# Substitutions in a helical minibinder against a Bacteroidota peroxiredoxin

The starting design is a 76-residue minibinder whose two helices, joined by an acidic loop, lie against the largely hydrophobic C-terminal region of a Bacteroidota peroxiredoxin. All structures and binding effects here are computational estimates that experiments would have to confirm.

Target sequence: MKTNTNNSQNYNYPRFKADFYQFHDFMGLKEGDRFIDYELMTAEGKKVKISDFLDKPLVFEMGSITCPMYGGHVNPMQEIAKRHPEYNFVVLYVREAHPGNIIKNHLSQTDKVAAAREAIRFYDDRRTILIDNLDGKAHKTYGELPNSMFIIGTDGVIKYVRAWNNTDYLEPILEHISKNQSPDNLKFRPAKPGVIQSFKTLFHGGWVAAYDFIVELPLLLKKHYKAGNLF

Starting binder: GREEKMKLKMMLFMLSYVKNRLKFAIEVIEEEIENDDDGDDDDNDPDGEKLIEFLEELLEDFEEFDDKVKELLKKA

Predicted starting complex, target first:
Amino acid sequence: MKTNTNNSQNYNYPRFKADFYQFHDFMGLKEGDRFIDYELMTAEGKKVKISDFLDKPLVFEMGSITCPMYGGHVNPMQEIAKRHPEYNFVVLYVREAHPGNIIKNHLSQTDKVAAAREAIRFYDDRRTILIDNLDGKAHKTYGELPNSMFIIGTDGVIKYVRAWNNTDYLEPILEHISKNQSPDNLKFRPAKPGVIQSFKTLFHGGWVAAYDFIVELPLLLKKHYKAGNLF
Amino acid sequence: GREEKMKLKMMLFMLSYVKNRLKFAIEVIEEEIENDDDGDDDDNDPDGEKLIEFLEELLEDFEEFDDKVKELLKKA
């Protein structure tokens, strides 16, 4: 199975490098595909399936505490969720995007659960958070990018997917899908997390995370630019 | 405290580093645009000028954050 990650050896890398990723084509499940179900643990320790949340259409976002894009989306995603009770909003907790010296790459499922609970505390994320297996079993199916977003219909068909979430464009998409109208002509651009949010996130994971991000930033920007993500 | 003051100083150091790298990237792109202007510049650099604009806006965000950290450091 091909994903947006170039290295299959260690899903949970100890240090971030932009070369771990390719951004040219999204390699996760695509619009029109059936979702793939997984039995996962909630942050509260309850076993559930992704399909348990398909009583309504599901907005399904990838996230981790060290991802500045996820962190910047927590508040606006929750405000959108309040306005759209006809949707379920769920996070898949994945590997650490920017592991550091305080919040390290996950070495055990216990470590991953603790990181997810710290994300809830740090960002005040009140959405249901499903914690992926340590080796990223669900994440690999859904593309292995840090902050992808999927909209899955009650019939289990993926109605919309973006490799990189942006809440500024989400509500018109939700409204079109609710009316059985295609969102294909609607504008969407990947988000750029704010500098303050980025540094808040990275320093919470430790200064090593911030250092690695700064060192890798030119290559990361080049990869996003070539993928058409900057403007 | 002393520990928080050191964290703020480390943050200022890292902000200075990223600002310098962004300024350098802008200079390199501007120089490439100027060298390509020798007769083939009709629409060759709309993406280059947009990239400079994006990087300049990003640099302004880092300047604003740098100012906020400096204010916090005065209070610590």

Residues numbered up to 76 belong to the binder, and those from 189 onward to the target. On binder helix 1, M10, M11, M14, L15, Y17 and V18 cover a patch formed by target F199, F203, W207, Y211 and I214. Helix 2 begins with D47, K50, L51 and F54 around target Y225, L230 and F231. Farther along, D61 forms a salt bridge with K192, while F62, F65 and K68 lie along V195, I196 and F199.

Each trial is made on the baseline, the best design so far, and compared with it.

## Trial 1: L22->P, D47->E, L51->I

With L22->P, D47->E and L51->I, predicted binding is reduced. Before the change, D47 and L51 both rest against target Y225, L51 also reaches F231, and L22 grazes L221. The variant cannot be placed reliably, so its contacts are unknown. Proline is a natural suspect because it breaks backbone hydrogen bonding in the middle of helix 1, but the trial does not separate it from the others.

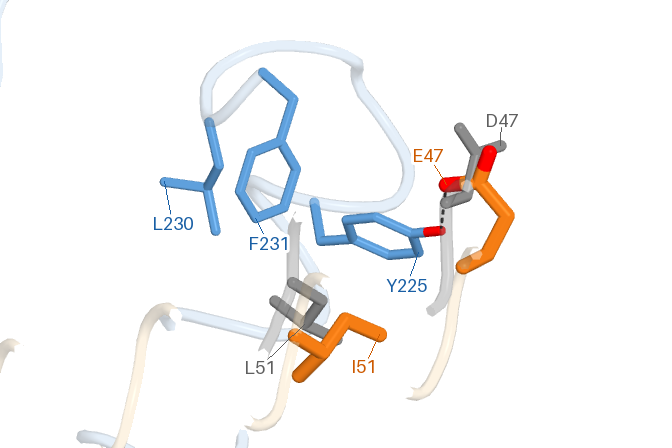
Binder L51->I and D47->E near target Y225, L230 and F231, with old side chains gray, new ones orange and target residues blue. Dashes in these pictures mark polar contacts in a single prediction; a bond that most other predictions lack is treated as absent in the text.

## Trial 2: M14->L, R21->V, L55->V

Together, M14->L, R21->V and L55->V are predicted to destabilize the complex, and no dependable binding mode emerges. M14 ordinarily fits among target F203, W207, Y211 and I214, whereas R21 and L55 only brush P218 and L221. Leucine may follow that aromatic surface less well than flexible methionine, and the two valines are also poorer helix formers. The starting design remains the baseline.

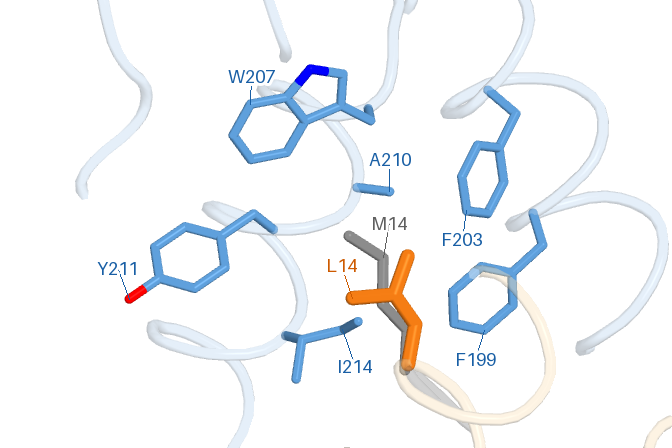
Binder M14->L amid target F199, F203, W207, Y211 and I214.

## Trial 3: L15->W, K50->L, F62->W

Predicted binding falls with L15->W, K50->L and F62->W. In the baseline, L15 and F62 approach target F199 from different helices, F62 also meets V195, and K50 lies against F231. Two tryptophans converging on F199 could crowd the site, although the variant's position is too uncertain to show a clash.

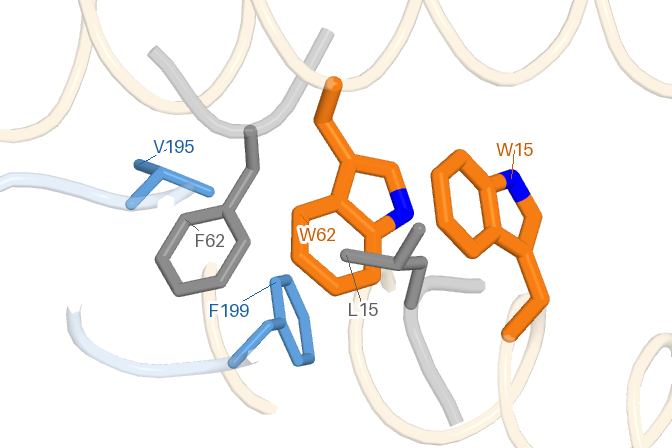
Binder F62->W and L15->W beside target V195 and F199.

## Trial 4: M10->L, L55->M, L58->F

The combination of M10->L, L55->M and L58->F is predicted to destabilize the complex. It replaces the methionine against target W207 and two leucines that skim L221, with L58 also near K192 and V195. All three remain hydrophobic, which suggests that shape matters here too. With no trustworthy arrangement for the variant, the cause stays open.

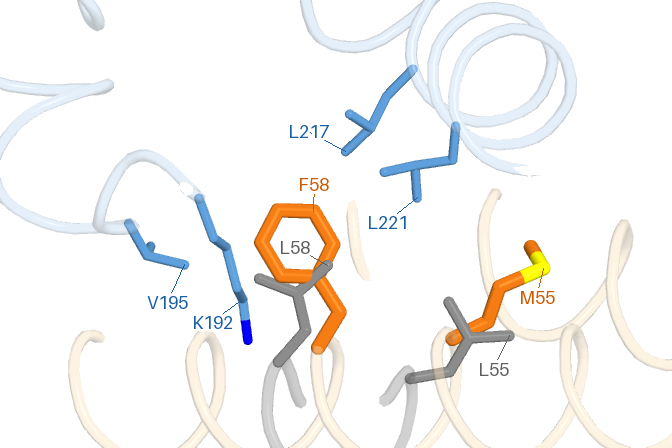
Binder L58->F and L55->M near target K192, V195, L217 and L221.

## Trial 5: L51->F, F54->Y, F62->Y

L51->F, F54->Y and F62->Y are predicted to stabilize the complex greatly. Where L51 meets target Y225 and F231, F51 meets H224, Y225 and L230. Y54 keeps the contacts with K192 and L230 and adds F231, while Y62 stays on V195 and F199. Helix 1 engages more too, with M14 and V18 reaching F199 and Y17 reaching Y211, although K50 lets go of F231 and K68 of I196.

A broad ring at 51 plausibly suits this aromatic and aliphatic corner, and the tyrosines keep their rings while offering a hydroxyl to solvent. The credit belongs to the set, and all three enter the baseline.

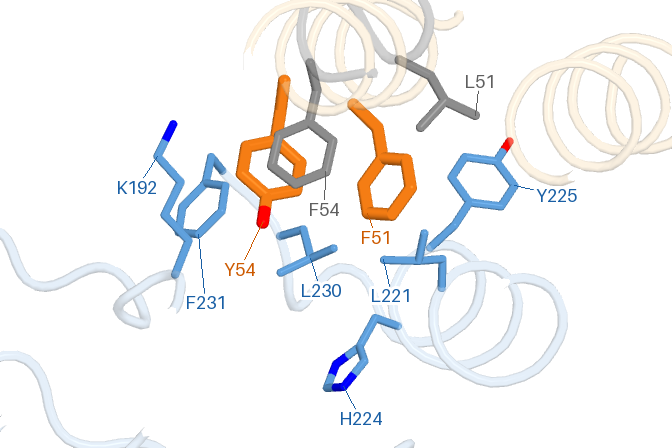
Binder F54->Y and L51->F with target K192, H224, Y225, L230 and F231.

## Trial 6: M11->F, G48->N, Y54->W

Predicted binding drops sharply with M11->F, G48->N and Y54->W. F11 makes fuller contact with target F199 than M11 does, and N48 stays, like the glycine, at the margin of Y225. W54 retains K192 and L230 but trades F231 for P193 and L221. Meanwhile Y17 loses Y211, and loop residue D45 loses a hydrogen bond to Y225. The larger rings may shift the binder enough that local gains cost interactions elsewhere.

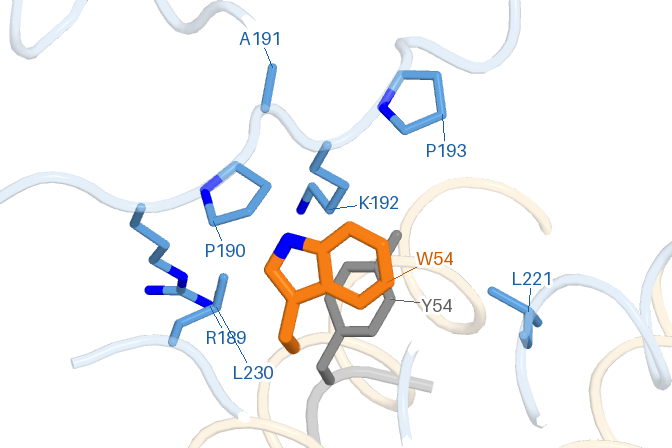
Binder Y54->W beside target K192, P193, L221 and L230.

## Trial 7: M14->K, E32->W

M14->K with E32->W is predicted to destabilize the complex severely, leaving no credible placement. In this baseline, M14 sits among target F199, F203, A210 and I214, while E32 touches Y225 and forms salt bridges with K222 and K226. Lysine would bring charge into a nonpolar patch, and tryptophan cannot pair with the target's lysines. Either could account for the loss.

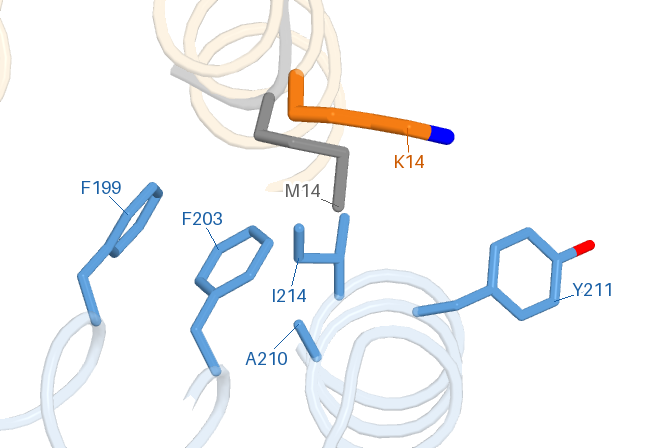
Binder M14->K, with the variant laid onto the baseline's pose, among target F199, F203, A210, Y211 and I214.

## Trial 8: R21->S, F51->I

A large reduction in predicted binding follows R21->S and F51->I. The baseline's R21 lies along target I214 and P218 and hydrogen-bonds to the V215 backbone, a reach serine lacks. Isoleucine likewise offers less surface than F51 presents to H224, Y225 and L230. Both helices probably lose a hold, though the variant's orientation is unresolved.

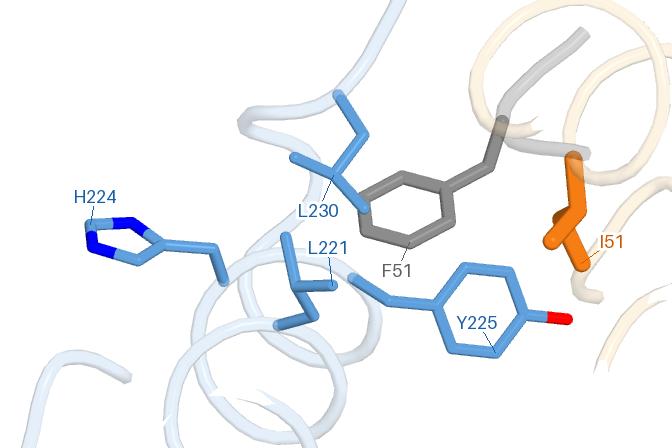
Binder F51->I near target L221, H224, Y225 and L230.

## Trial 9: L22->I, F24->I, E32->K

With L22->I, F24->I and E32->K, predicted binding is much reduced. None of the new side chains keeps a persistent hold on the target, so F24's contact with P218, L22's light touch on L221 and E32's salt bridges all disappear. Y17, V18 and R21 also lose contacts, despite gains at M10, D47 and K50. Reversing the charge near target K222 and K226 could push this end of helix 1 away, and the two β-branched residues may weaken the helix itself.

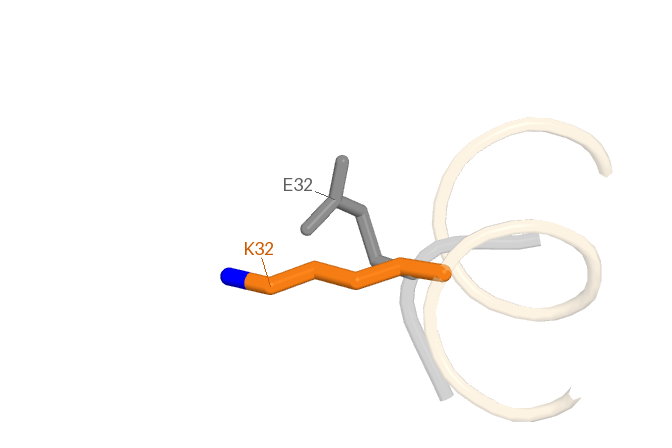
Binder E32->K, with the old binder laid onto the new pose and no target residue close enough to be drawn.

## Trial 10: K7->M, A25->M

K7->M and A25->M improve predicted binding. K7 has no lasting target partner, whereas M7 reaches F203. A25 touches P218, and the longer M25 extends to L221 as well. On helix 2, D47, K50 and F51 pick up Y225, F231 and L221, respectively, while M14 and V18 give up F199 and Y17 gives up Y211.

The flexible, helix-friendly methionines appear to extend nonpolar coverage at both ends of helix 1's binding face. Both are carried forward, with their separate shares unknown.

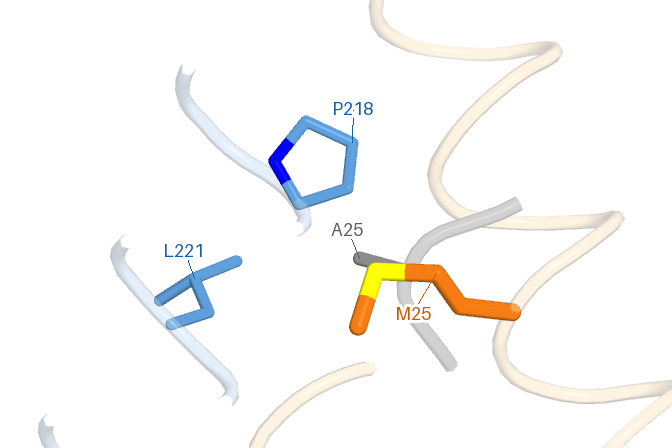
Binder A25->M beside target P218 and L221.

## Trial 11: M14->D, L22->F

The pair M14->D and L22->F is predicted to destabilize the complex strongly, and the binder finds no well-defined position. M14 is now surrounded by target F203, W207, A210, Y211 and I214. A short, charged aspartate would probably leave a gap there and shed water without gaining a partner. F22 adds bulk where leucine only skims L221, which may contribute.

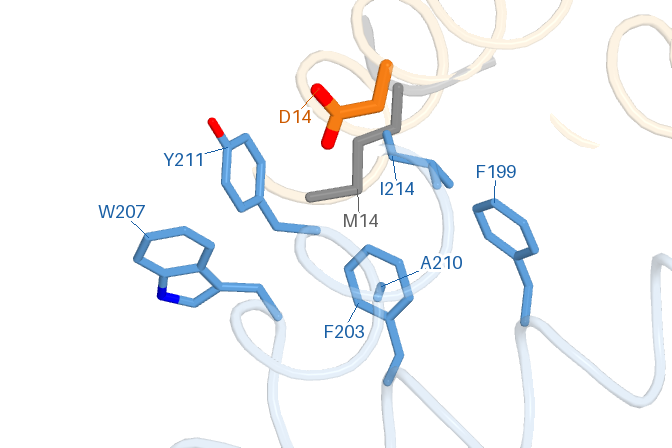
Binder M14->D, with the variant laid onto the baseline's pose, among target F203, W207, A210, Y211 and I214.

## Trial 12: D45->Y, F51->Q

Predicted binding is far lower with D45->Y and F51->Q. Q51 still meets target Y225 and F231 but loses F51's contacts with L221 and L230. In the loop, D45's slight contact with Y225 gives way to a tyrosine with no consistent partner. M14 also loses W207, Y17 loses V215 and Y62 loses L217. A polar amide seems a poor replacement for the ring beside two leucines, though the loop substitution may share the blame.

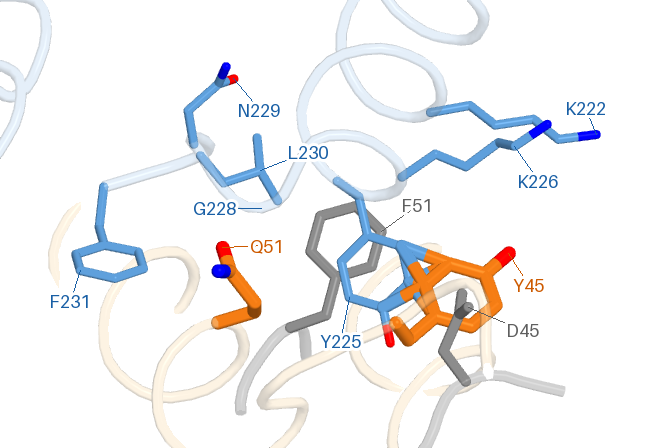
Binder F51->Q and D45->Y near target K222, Y225, L230 and F231.

## Trial 13: E57->Y, Y62->T, F65->W

E57->Y, Y62->T and F65->W reduce predicted binding substantially. In the baseline, Y62 and F65 jointly cover target V195 and F199, with Y62 extending to L217 and F65 to I196, while E57 sits at the fringe of K192. Threonine would strip away much of that cover, tryptophan may not fit the neighboring space, and a negative charge near K192 goes too. These remain inferences, since the variant has no reliable docking.

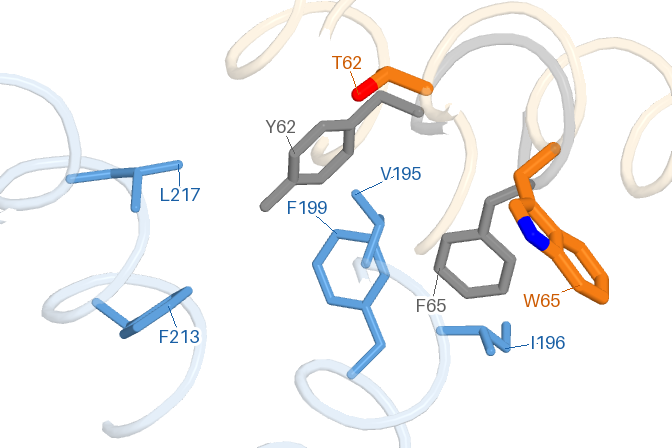
Binder F65->W and Y62->T near target V195, I196, F199 and L217.

## Trial 14: R21->A, F51->E, L58->I

The set R21->A, F51->E and L58->I is predicted to destabilize the complex markedly, and how the variant sits is unclear. It shortens the side chain against target P218, reshapes the leucine against L221, and puts a carboxylate where F51 meets L221, Y225, L230 and F231. Burying that charge looks costly, consistent with the glutamine result, but again the position is not tested alone.

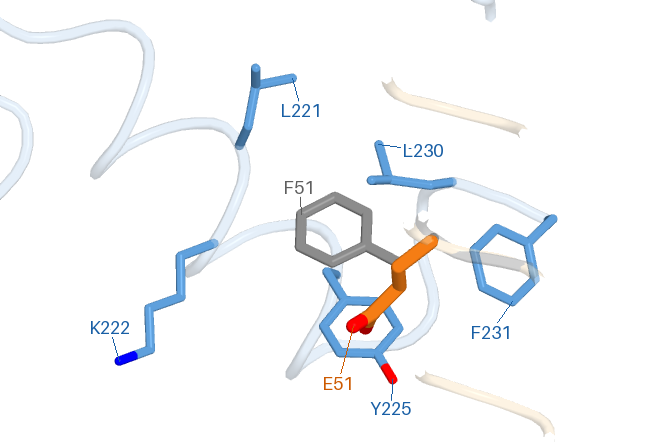
Binder F51->E, with the variant laid onto the baseline's pose, among target L221, K222, Y225, L230 and F231.

## Trial 15: L22->G, K50->R, Y54->H

L22->G, K50->R and Y54->H bring a steep fall in predicted binding, with no convincing bound arrangement. The baseline has K50 against target F231, Y54 against K192 and L230, and L22 just reaching L221. Histidine offers a smaller, more polar ring, and glycine may loosen helix 1. Arginine preserves the charge, but its effect cannot be separated.

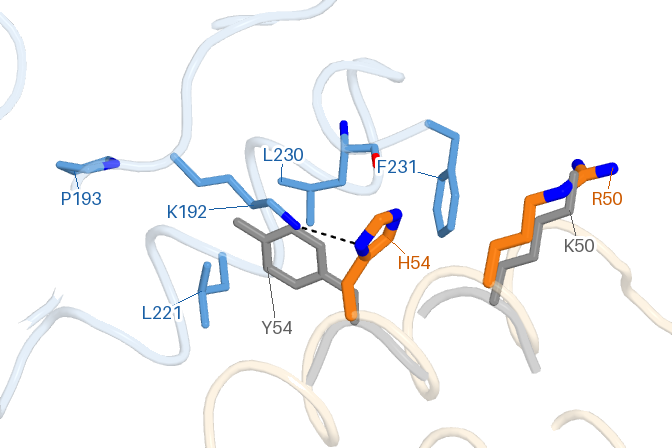
Binder Y54->H and K50->R near target K192, L230 and F231.

## Trial 16: Y17->M, L22->M, G48->L

Y17->M, L22->M and G48->L leave predicted binding essentially unchanged. Residue 17 keeps target I214 and exchanges V215 for Y211, while residue 22 loses its faint contact with L221. L48 leans on Y225 in place of the glycine's backbone hydrogen bond, and D47 loses that tyrosine. M14 regains F199, and R21 engages I214 through both its surface and a backbone hydrogen bond. Gains and losses seem to balance, and the baseline stays as it is.

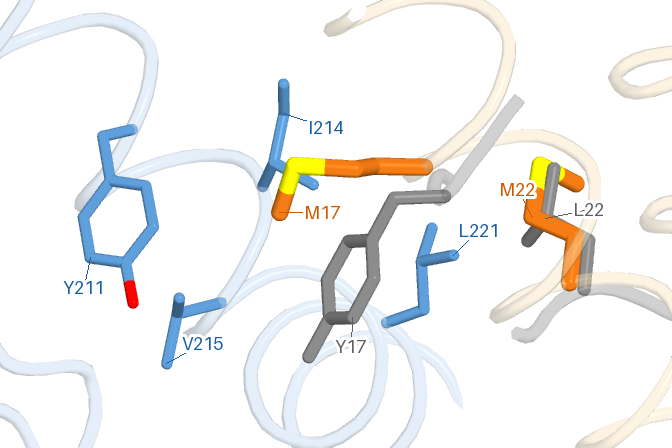
Binder Y17->M and L22->M near target Y211, I214, V215 and L221.

## Trial 17: V18->A, D61->E, K68->L

V18->A, D61->E and K68->L are predicted to stabilize the complex. In this baseline, D61 touches target V195 but lacks its original salt bridge with K192, and the longer E61 makes both interactions. A18 keeps valine's contact with I214, while L68 touches I196 more lightly than the lysine does. M14 gains F199, Y17 gains Y211 and R21 hydrogen-bonds to the I214 backbone, as M14 loses A210 and Y62 loses L217.

Glutamate's reach is a plausible contributor, and alanine may let helix 1 settle closer. The contacts show no benefit from L68 itself. All three are kept.

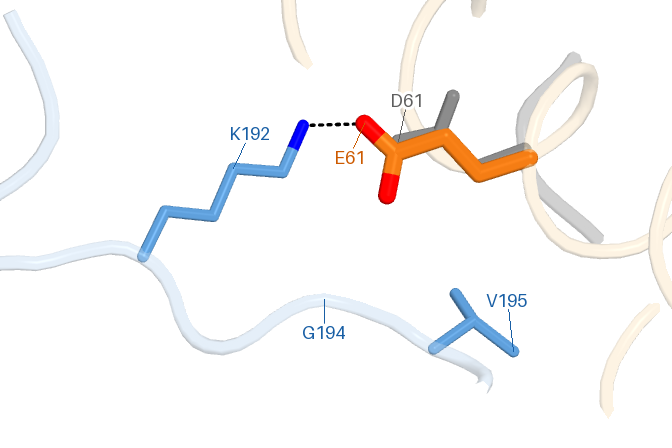
Binder D61->E with target K192, G194 and V195.

## The resulting design

The best design is that of trial 17, carrying K7->M, V18->A, A25->M, L51->F, F54->Y, D61->E, F62->Y and K68->L. Its predicted binding is greatly improved over the start, and its interface is modelled with confidence.

Final binder: GREEKMMLKMMLFMLSYAKNRLKFMIEVIEEEIENDDDGDDDDNDPDGEKFIEYLEELLEEYEEFDDLVKELLKKA

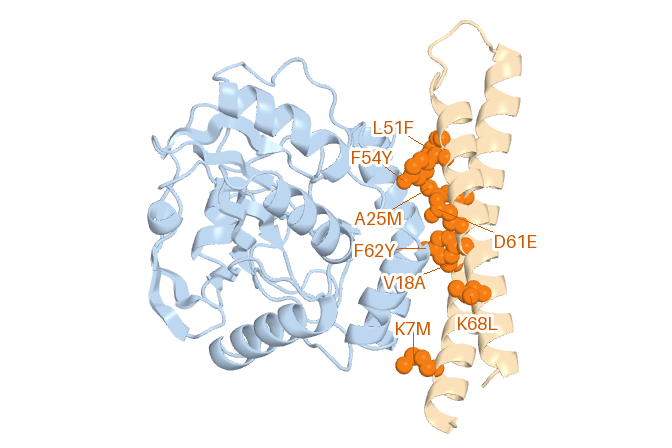
The whole final complex, with the target pale blue, the binder pale orange and side chains that differ from the start as orange spheres.

## What this target wants from a binder

The predictions favor continuous nonpolar cover from both helices, although grouped substitutions make each preference provisional. On helix 1, flexible methionines at 7, 10, 11 and 14 suit the aromatic patch around target F203 and W207, with M14 at its center. Tyrosine or methionine at 17 and a small residue at 18 meet I214, and M25 covers P218 and L221. On helix 2, F51 and Y54 occupy the region around Y225, L230 and F231, while Y62 and F65 cover V195 and F199.

Polar groups are favored where they have partners: R21 at the backbone of target I214 and V215, D45 at Y225, and E61 at K192. An acid at 32 also seems worth keeping, given its earlier pairing with K222 and K226.

The predictions argue against charge at 14, smaller or polar residues at 51, shortening R21, and proline or glycine within helix 1. Extra bulk is no sure remedy either, since every variant that introduces tryptophan has reduced predicted binding.